Nanobody substitutions at the surface of ribonuclease VapC

The starting design was a 113-residue nanobody modelled against ribonuclease VapC from the Patescibacteria group.

Target: MHTYVLDTSVAVQWFHRSKEFHVSEAKRVWQDLSAGKINIILPDILFLELLNVFIKGKGSSPESSYLILSELYKSPVTIVETSLPVLEIAARLMEQYNLASYDAYFLALAQYEGCKLISDDEKAHGKVKDRTVIMLSQYK

Starting nanobody: QVQLQESGGGLVQPGGSLRLSCAASGTIDLSNFVGWYRQAPGKERELVASIVLFDPTKYAESVEGRFTISRDNVKNTLYLQMNSLKPEDTAMYYCRDILYDSWGQGTQVTVSS

Structure prediction before any mutation:
Amino acid sequence: MHTYVLDTSVAVQWFHRSKEFHVSEAKRVWQDLSAGKINIILPDILFLELLNVFIKGKGSSPESSYLILSELYKSPVTIVETSLPVLEIAARLMEQYNLASYDAYFLALAQYEGCKLISDDEKAHGKVKDRTVIMLSQYK
Amino acid sequence: QVQLQESGGGLVQPGGSLRLSCAASGTIDLSNFVGWYRQAPGKERELVASIVLFDPTKYAESVEGRFTISRDNVKNTLYLQMNSLKPEDTAMYYCRDILYDSWGQGTQVTVSS
């Protein structure tokens, strides 16, 4: 059974539709999680990023955003708190790949957990030369 | 902004069936977080059925086994199939896109003997 960390760029595709998204791949990730075929670990900072996407990006109300986040919290994902050991890894990745701290943290968490990161953020994770990163378009 | 228009309501006898439709239009498609609500006279609006994260996953206990929510993404339309209708199902039925906080104007369902 494979374990993955998801970037926010993947998780947003579970909630809204866009033609430029990799919707089929995002749906397969959700279906595999729901069927118990994979494990998903989410850092708690992902939920702050989702709030920003929903409220600032999509114009959702606080009530609607809460309902959406509540459904994600009820799903079989594993949510982990920000930790100092992962922050130490993230700081090194920020320097090595010139990443913003949030982008580096997702990658650092995957390395710390010994699993892969699924991302659809070409600017941040597409430039990473590390087998830890799987771009969403490659998910099967 | 998504705009929602319900149809398919009407008068039906107890035990009958109706199929409600909610056509979505505007600049964006329905999200993956959509539902049907209803409001009976003098009561609060309540959730009837929703599709959450690709799954048709929540029904009010009072409609379980009788109502089915579904969607057609090509037609950008949400449906509610209502079978074995009872007088207590009489209400105004509303379509909602929960992500965008968008509501239709409602369609009346009246179940009377």

Nothing was measured in the lab; structures and outcomes alike were computed. Numbering is sequential along each chain, without an antibody scheme.

CDR1 lay against target W14, F15 and R17 and reached the helix carrying I68 and E71. CDR2 covered target W14, K27 and W30, while CDR3 met target H16 and the stretch from F54 to I68. Below, substituted residues are the binder's and their partners the target's. Each mutant was compared with the parent sequence, the best design up to that point.

1. D101S changed a CDR3 aspartate that hydrogen-bonded to S61. The predicted effect on binding was neutral, and the parent sequence stayed. Serine bonded to S61 and S64, so a small uncharged polar group apparently served equally well.

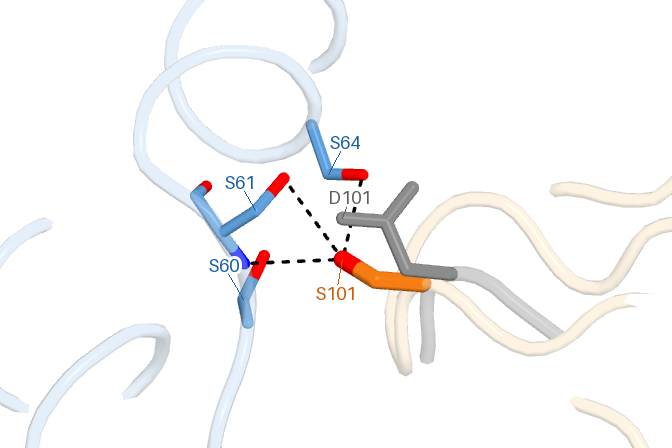
D101S beside target S60, S61 and S64, with the old side chain gray, the new one orange and target residues blue. Here and below, any dashes link polar atoms that lie close in one sampled model; the description keeps to bonds found in a majority of the models.

2. I28E replaced a CDR1 isoleucine with no steady target contact. The mutant was predicted to bind more readily and became the parent sequence. Glutamate only grazed target K58; charge complementarity may have helped, but so light a contact explains little.

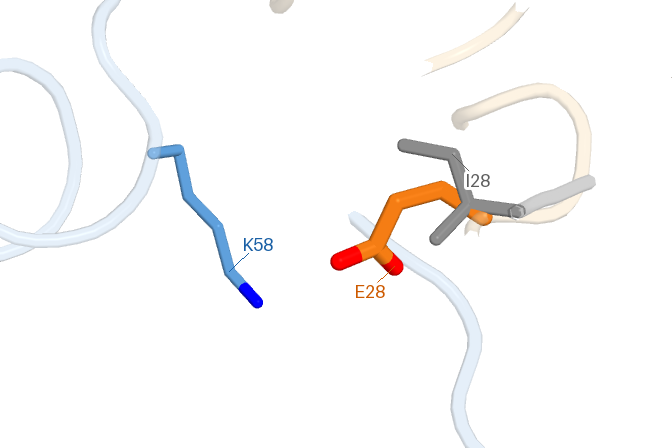
I28E near target K58.

3. L53M/R96V/L99N altered L53, which rested on W14, F15 and W30; R96, which brushed S64 and L67; and L99, which lay against H16, I68 and target F54. This was a large downgrade to predicted binding. No reliable pose emerged, so the cause was unclear, though asparagine would be a poor match for leucine's largely hydrophobic surroundings.

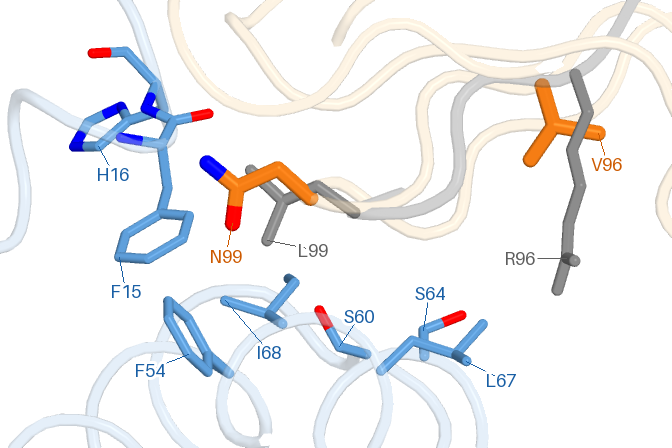
L99N and R96V with target F15, H16, F54, S60, S64, L67 and I68.

4. F33Y/L53M changed the ring lying on F15, I68 and E71, along with the leucine on W14, F15 and W30. The computed verdict was unfavorable. Methionine kept leucine's partners, whereas tyrosine exchanged F15 for L67, making the ring the more tempting suspect.

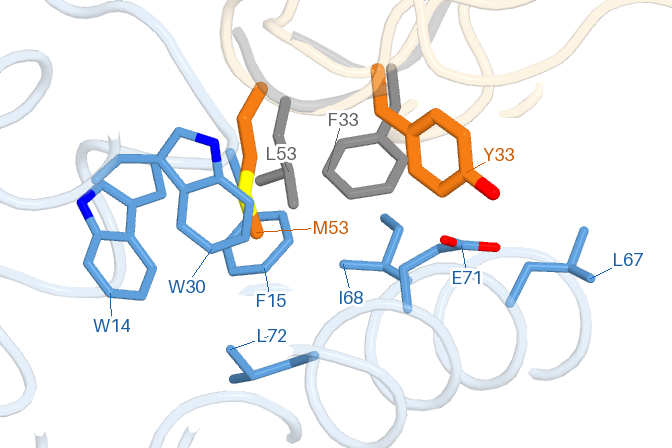
L53M and F33Y with target W14, F15, W30, L67, I68, E71 and L72.

5. V52K/I98A replaced a valine just reaching E71 and an isoleucine held against S64 by packing and a backbone hydrogen bond. The mutant was expected to bind less readily. K52 formed a salt bridge with E71, but binder K58 lost its own, and alanine gave up both interactions with S64. Probably one bridge merely replaced another while CDR3 loosened.

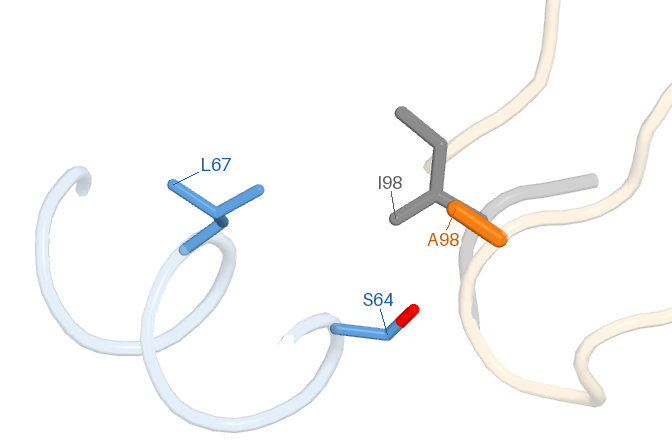
I98A with target S64 and L67.

6. F33L/V52I/F54L changed the ring on F15, I68 and E71, the valine near E71, and the ring on W14, K27 and W30. Modelled binding was downgraded. I52 settled against E71 and L54 kept its partners, but L33 no longer reached E71, and binder L53 left W14. Reduced aromatic surface may have contributed, though no substitution was isolated.

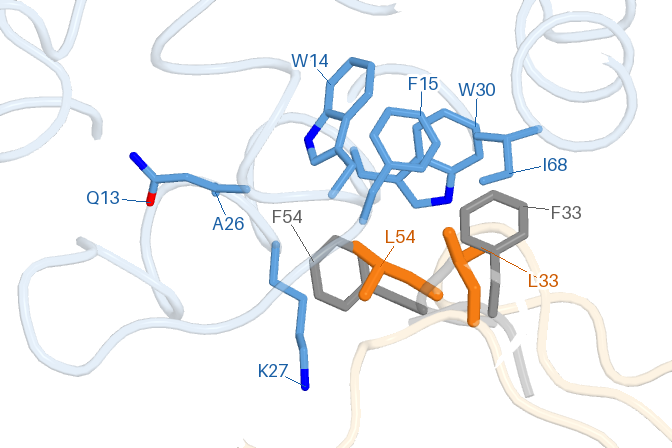
F54L and F33L with target Q13, W14, F15, A26, K27, W30 and I68.

7. F54S/K58H removed the CDR2 ring on W14, K27 and W30 and the lysine that bridged to E71 near the like-charged K74. The predicted verdict was neutral, leaving the parent sequence in place. Serine hydrogen-bonded to K27, and histidine found no steady partner. The new bond and relief from repulsion may have offset the losses.

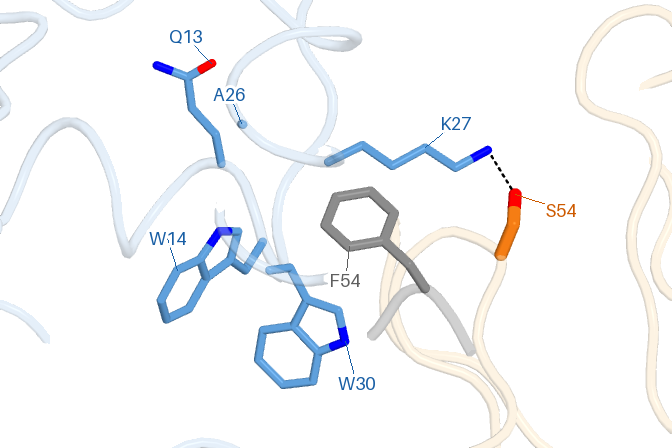
F54S with target Q13, W14, A26, K27 and W30.

8. N32V/L99M changed an asparagine hydrogen-bonded to the backbone of W14 and F15, and the leucine against H16, I68 and target F54. The mutant was predicted to bind far less readily, and the model could not place it with confidence. Valine cannot make a side-chain hydrogen bond and methionine lacks leucine's branched shape; either might have mattered.

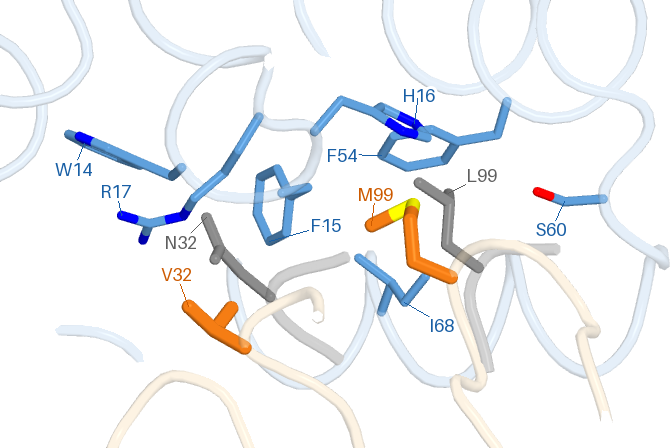
L99M and N32V with target W14, F15, H16, R17, F54, S60 and I68.

9. L53G/P56N/I98V altered the leucine on W14, F15 and W30, a proline without steady contact, and the isoleucine on S64. The combination was neutral for predicted binding and was not retained. Glycine only skimmed W14 and asparagine brushed W30 and S34, while valine kept the S64 interactions and added L67. Gains elsewhere perhaps compensated for the missing leucine.

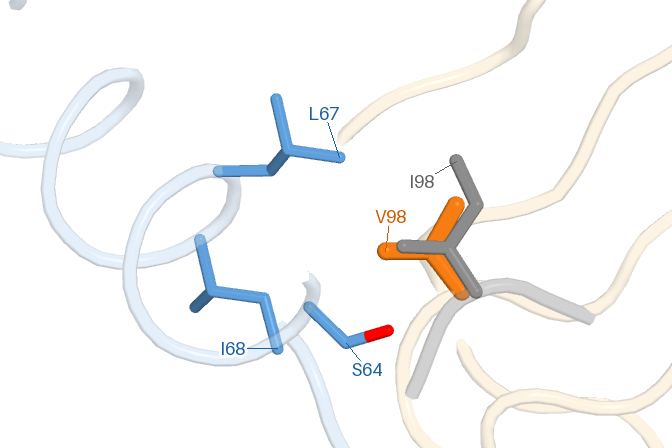
I98V with target S64, L67 and I68.

10. L53T/R96G/I98V changed the same leucine and isoleucine, plus the arginine bordering S64 and L67. The computed verdict was strongly unfavorable. Threonine kept leucine's partners and hydrogen-bonded to W30, valine behaved as before, and G96 made no steady contact. Since mutant 9 tolerated both I98V and glycine at 53, suspicion fell on R96G, which may have made CDR3 too flexible.

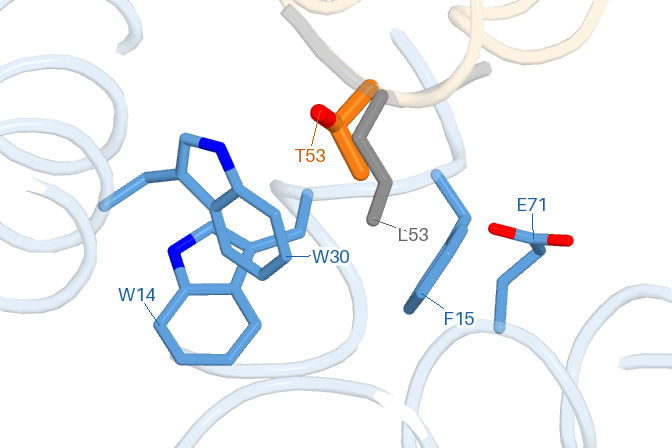
L53T with target W14, F15, W30 and E71.

11. F33Y, on its own, added a hydroxyl to the ring against F15, I68 and E71. The mutant was expected to bind less readily. Tyrosine retained only I68, suggesting that the site had little room for the extra polar group. This substitution could also account for mutant 4.

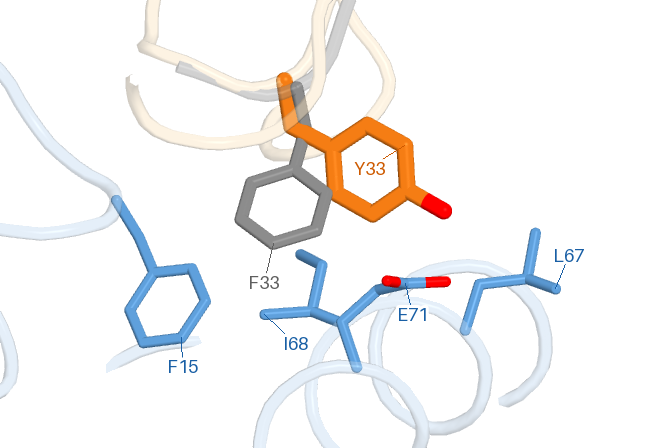
F33Y with target F15, L67, I68 and E71.

12. L53M/P56T/I98V revisited the leucine on W14, F15 and W30, the unengaged proline, and the isoleucine on S64. This was an upgrade to predicted binding, and all three entered the parent sequence. Methionine extended to E71 and L72, threonine grazed W30, and valine added L67 and I68. Broader nonpolar packing was a plausible reason, although credit could not be divided.

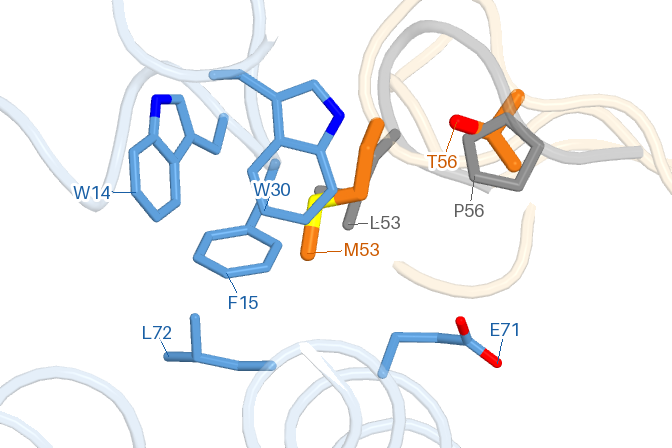
L53M and P56T with target W14, F15, W30, E71 and L72.

13. F54Y/L99K changed the ring on W14, A26, K27 and W30, and the leucine against H16, I68 and target F54 and K58. The modelled verdict was strongly unfavorable. Tyrosine kept most of its packing and bonded to the Q13 backbone. Lysine bonded to H16 but lost leucine's packing and brought positive charge close to target K58, making it the likelier cause.

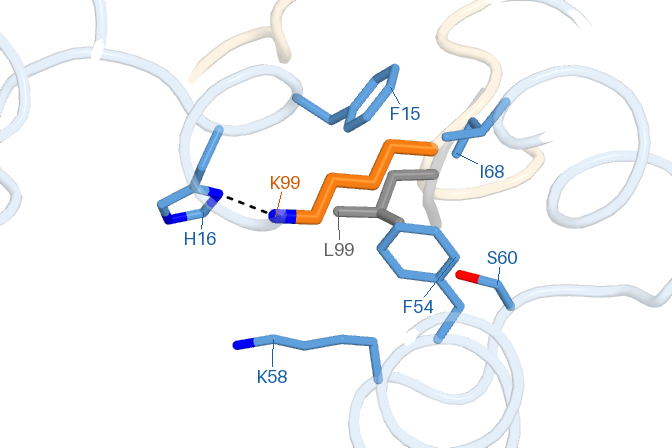
L99K with target F15, H16, F54, K58, S60 and I68.

14. N32S/F33D/T56N replaced the asparagine bonded to the backbone of Q13, W14 and F15, the ring on F15, I68 and E71, and the threonine near W30. The mutant was predicted to bind far less readily. Serine kept the W14 and F15 bonds, aspartate scarcely met F15 and I68, and N56 had no steady partner. Putting an acid on a hydrophobic patch beside E71 was probably costly.

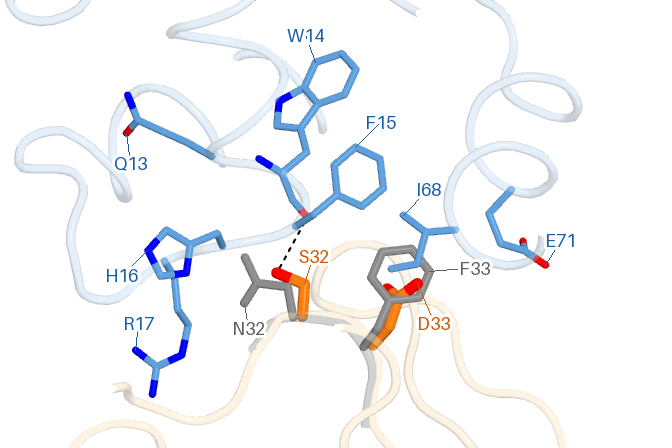
N32S and F33D with target Q13, W14, F15, H16, R17, I68 and E71.

15. E28T/N32Y/F33R changed the glutamate near target K58, the backbone-binding asparagine, and the ring on F15, I68 and E71. Predicted binding suffered a large downgrade. T28 had no steady contact, and Y32 spread across W14 to R17 without asparagine's side-chain bonds. R33 bridged to E71 while binder K58 lost that bridge. The new contacts apparently could not replace the original CDR1 fit.

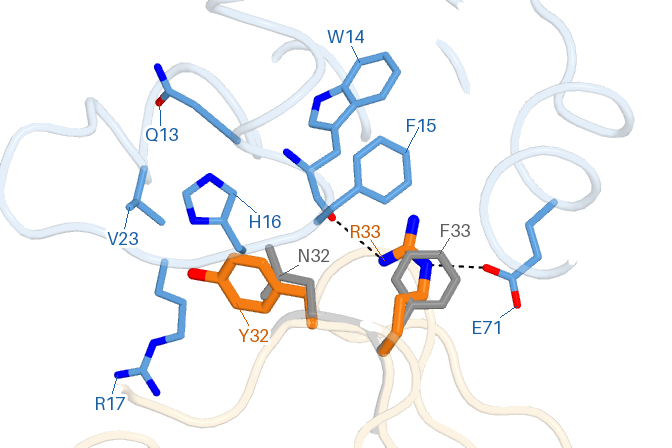
N32Y and F33R with target Q13, W14, F15, H16, R17, V23 and E71.

16. D55W replaced a CDR2 aspartate hydrogen-bonded to Q31. The computed verdict was unfavorable. Tryptophan leaned on K27 instead, and binder V98 lost contact with I68. A small polar residue seemingly suited this edge better than a bulky ring.

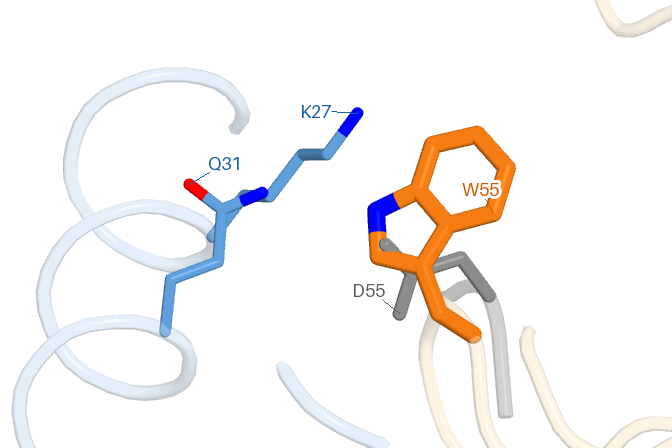
D55W with target K27 and Q31.

17. F54Y/K58Y changed the ring on W14, A26, K27 and W30, and the lysine paired with E71 near K74. The mutant was predicted to bind more readily and became the parent sequence. Y54 again bonded to the Q13 backbone, while Y58 packed and hydrogen-bonded against E71, plausibly keeping that partner without repelling K74. Binder D29 and R96 gained salt bridges to R17 and E63. Neither tyrosine was isolated, but the result further implicated L99K in mutant 13.

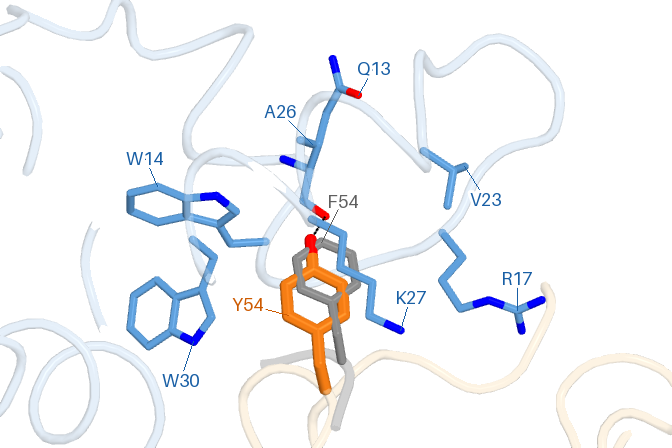
F54Y with target Q13, W14, R17, V23, A26, K27 and W30.

The best design was this last mutant, carrying I28E/L53M/F54Y/P56T/K58Y/I98V. Its interface was modelled confidently, and its predicted binding was far better than the start's.

Final nanobody: QVQLQESGGGLVQPGGSLRLSCAASGTEDLSNFVGWYRQAPGKERELVASIVMYDTTYYAESVEGRFTISRDNVKNTLYLQMNSLKPEDTAMYYCRDVLYDSWGQGTQVTVSS

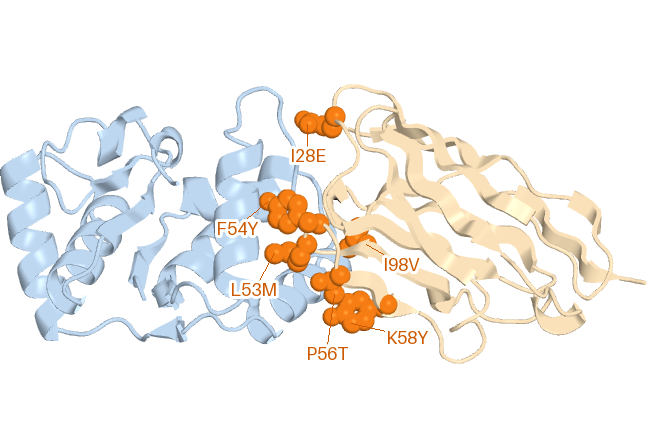
The final complex, with the target pale blue, the binder pale orange and side chains differing from the start as orange spheres.

For this target, the predictions favored keeping binder N32 against the backbone of target W14 and F15, F33 on target F15 and I68, and L99 among target H16, F54 and I68, with R96 near target E63 and S64. Every mutant altering one of these fared worse, although only position 33 was tested alone. They also favored glutamate at binder 28 and, in combination, methionine at 53 over the target's aromatic patch, threonine at 56, valine at 98 against target L67 and I68, and tyrosines at 54 and 58 pairing packing with hydrogen bonds. Positions 53 and 54 seemed more forgiving, and 101 accepted serine. The predictions argued against a hydroxyl or charge at binder 33, a polar or positive residue at 99, bulk at 55, and additional bases competing for target E71.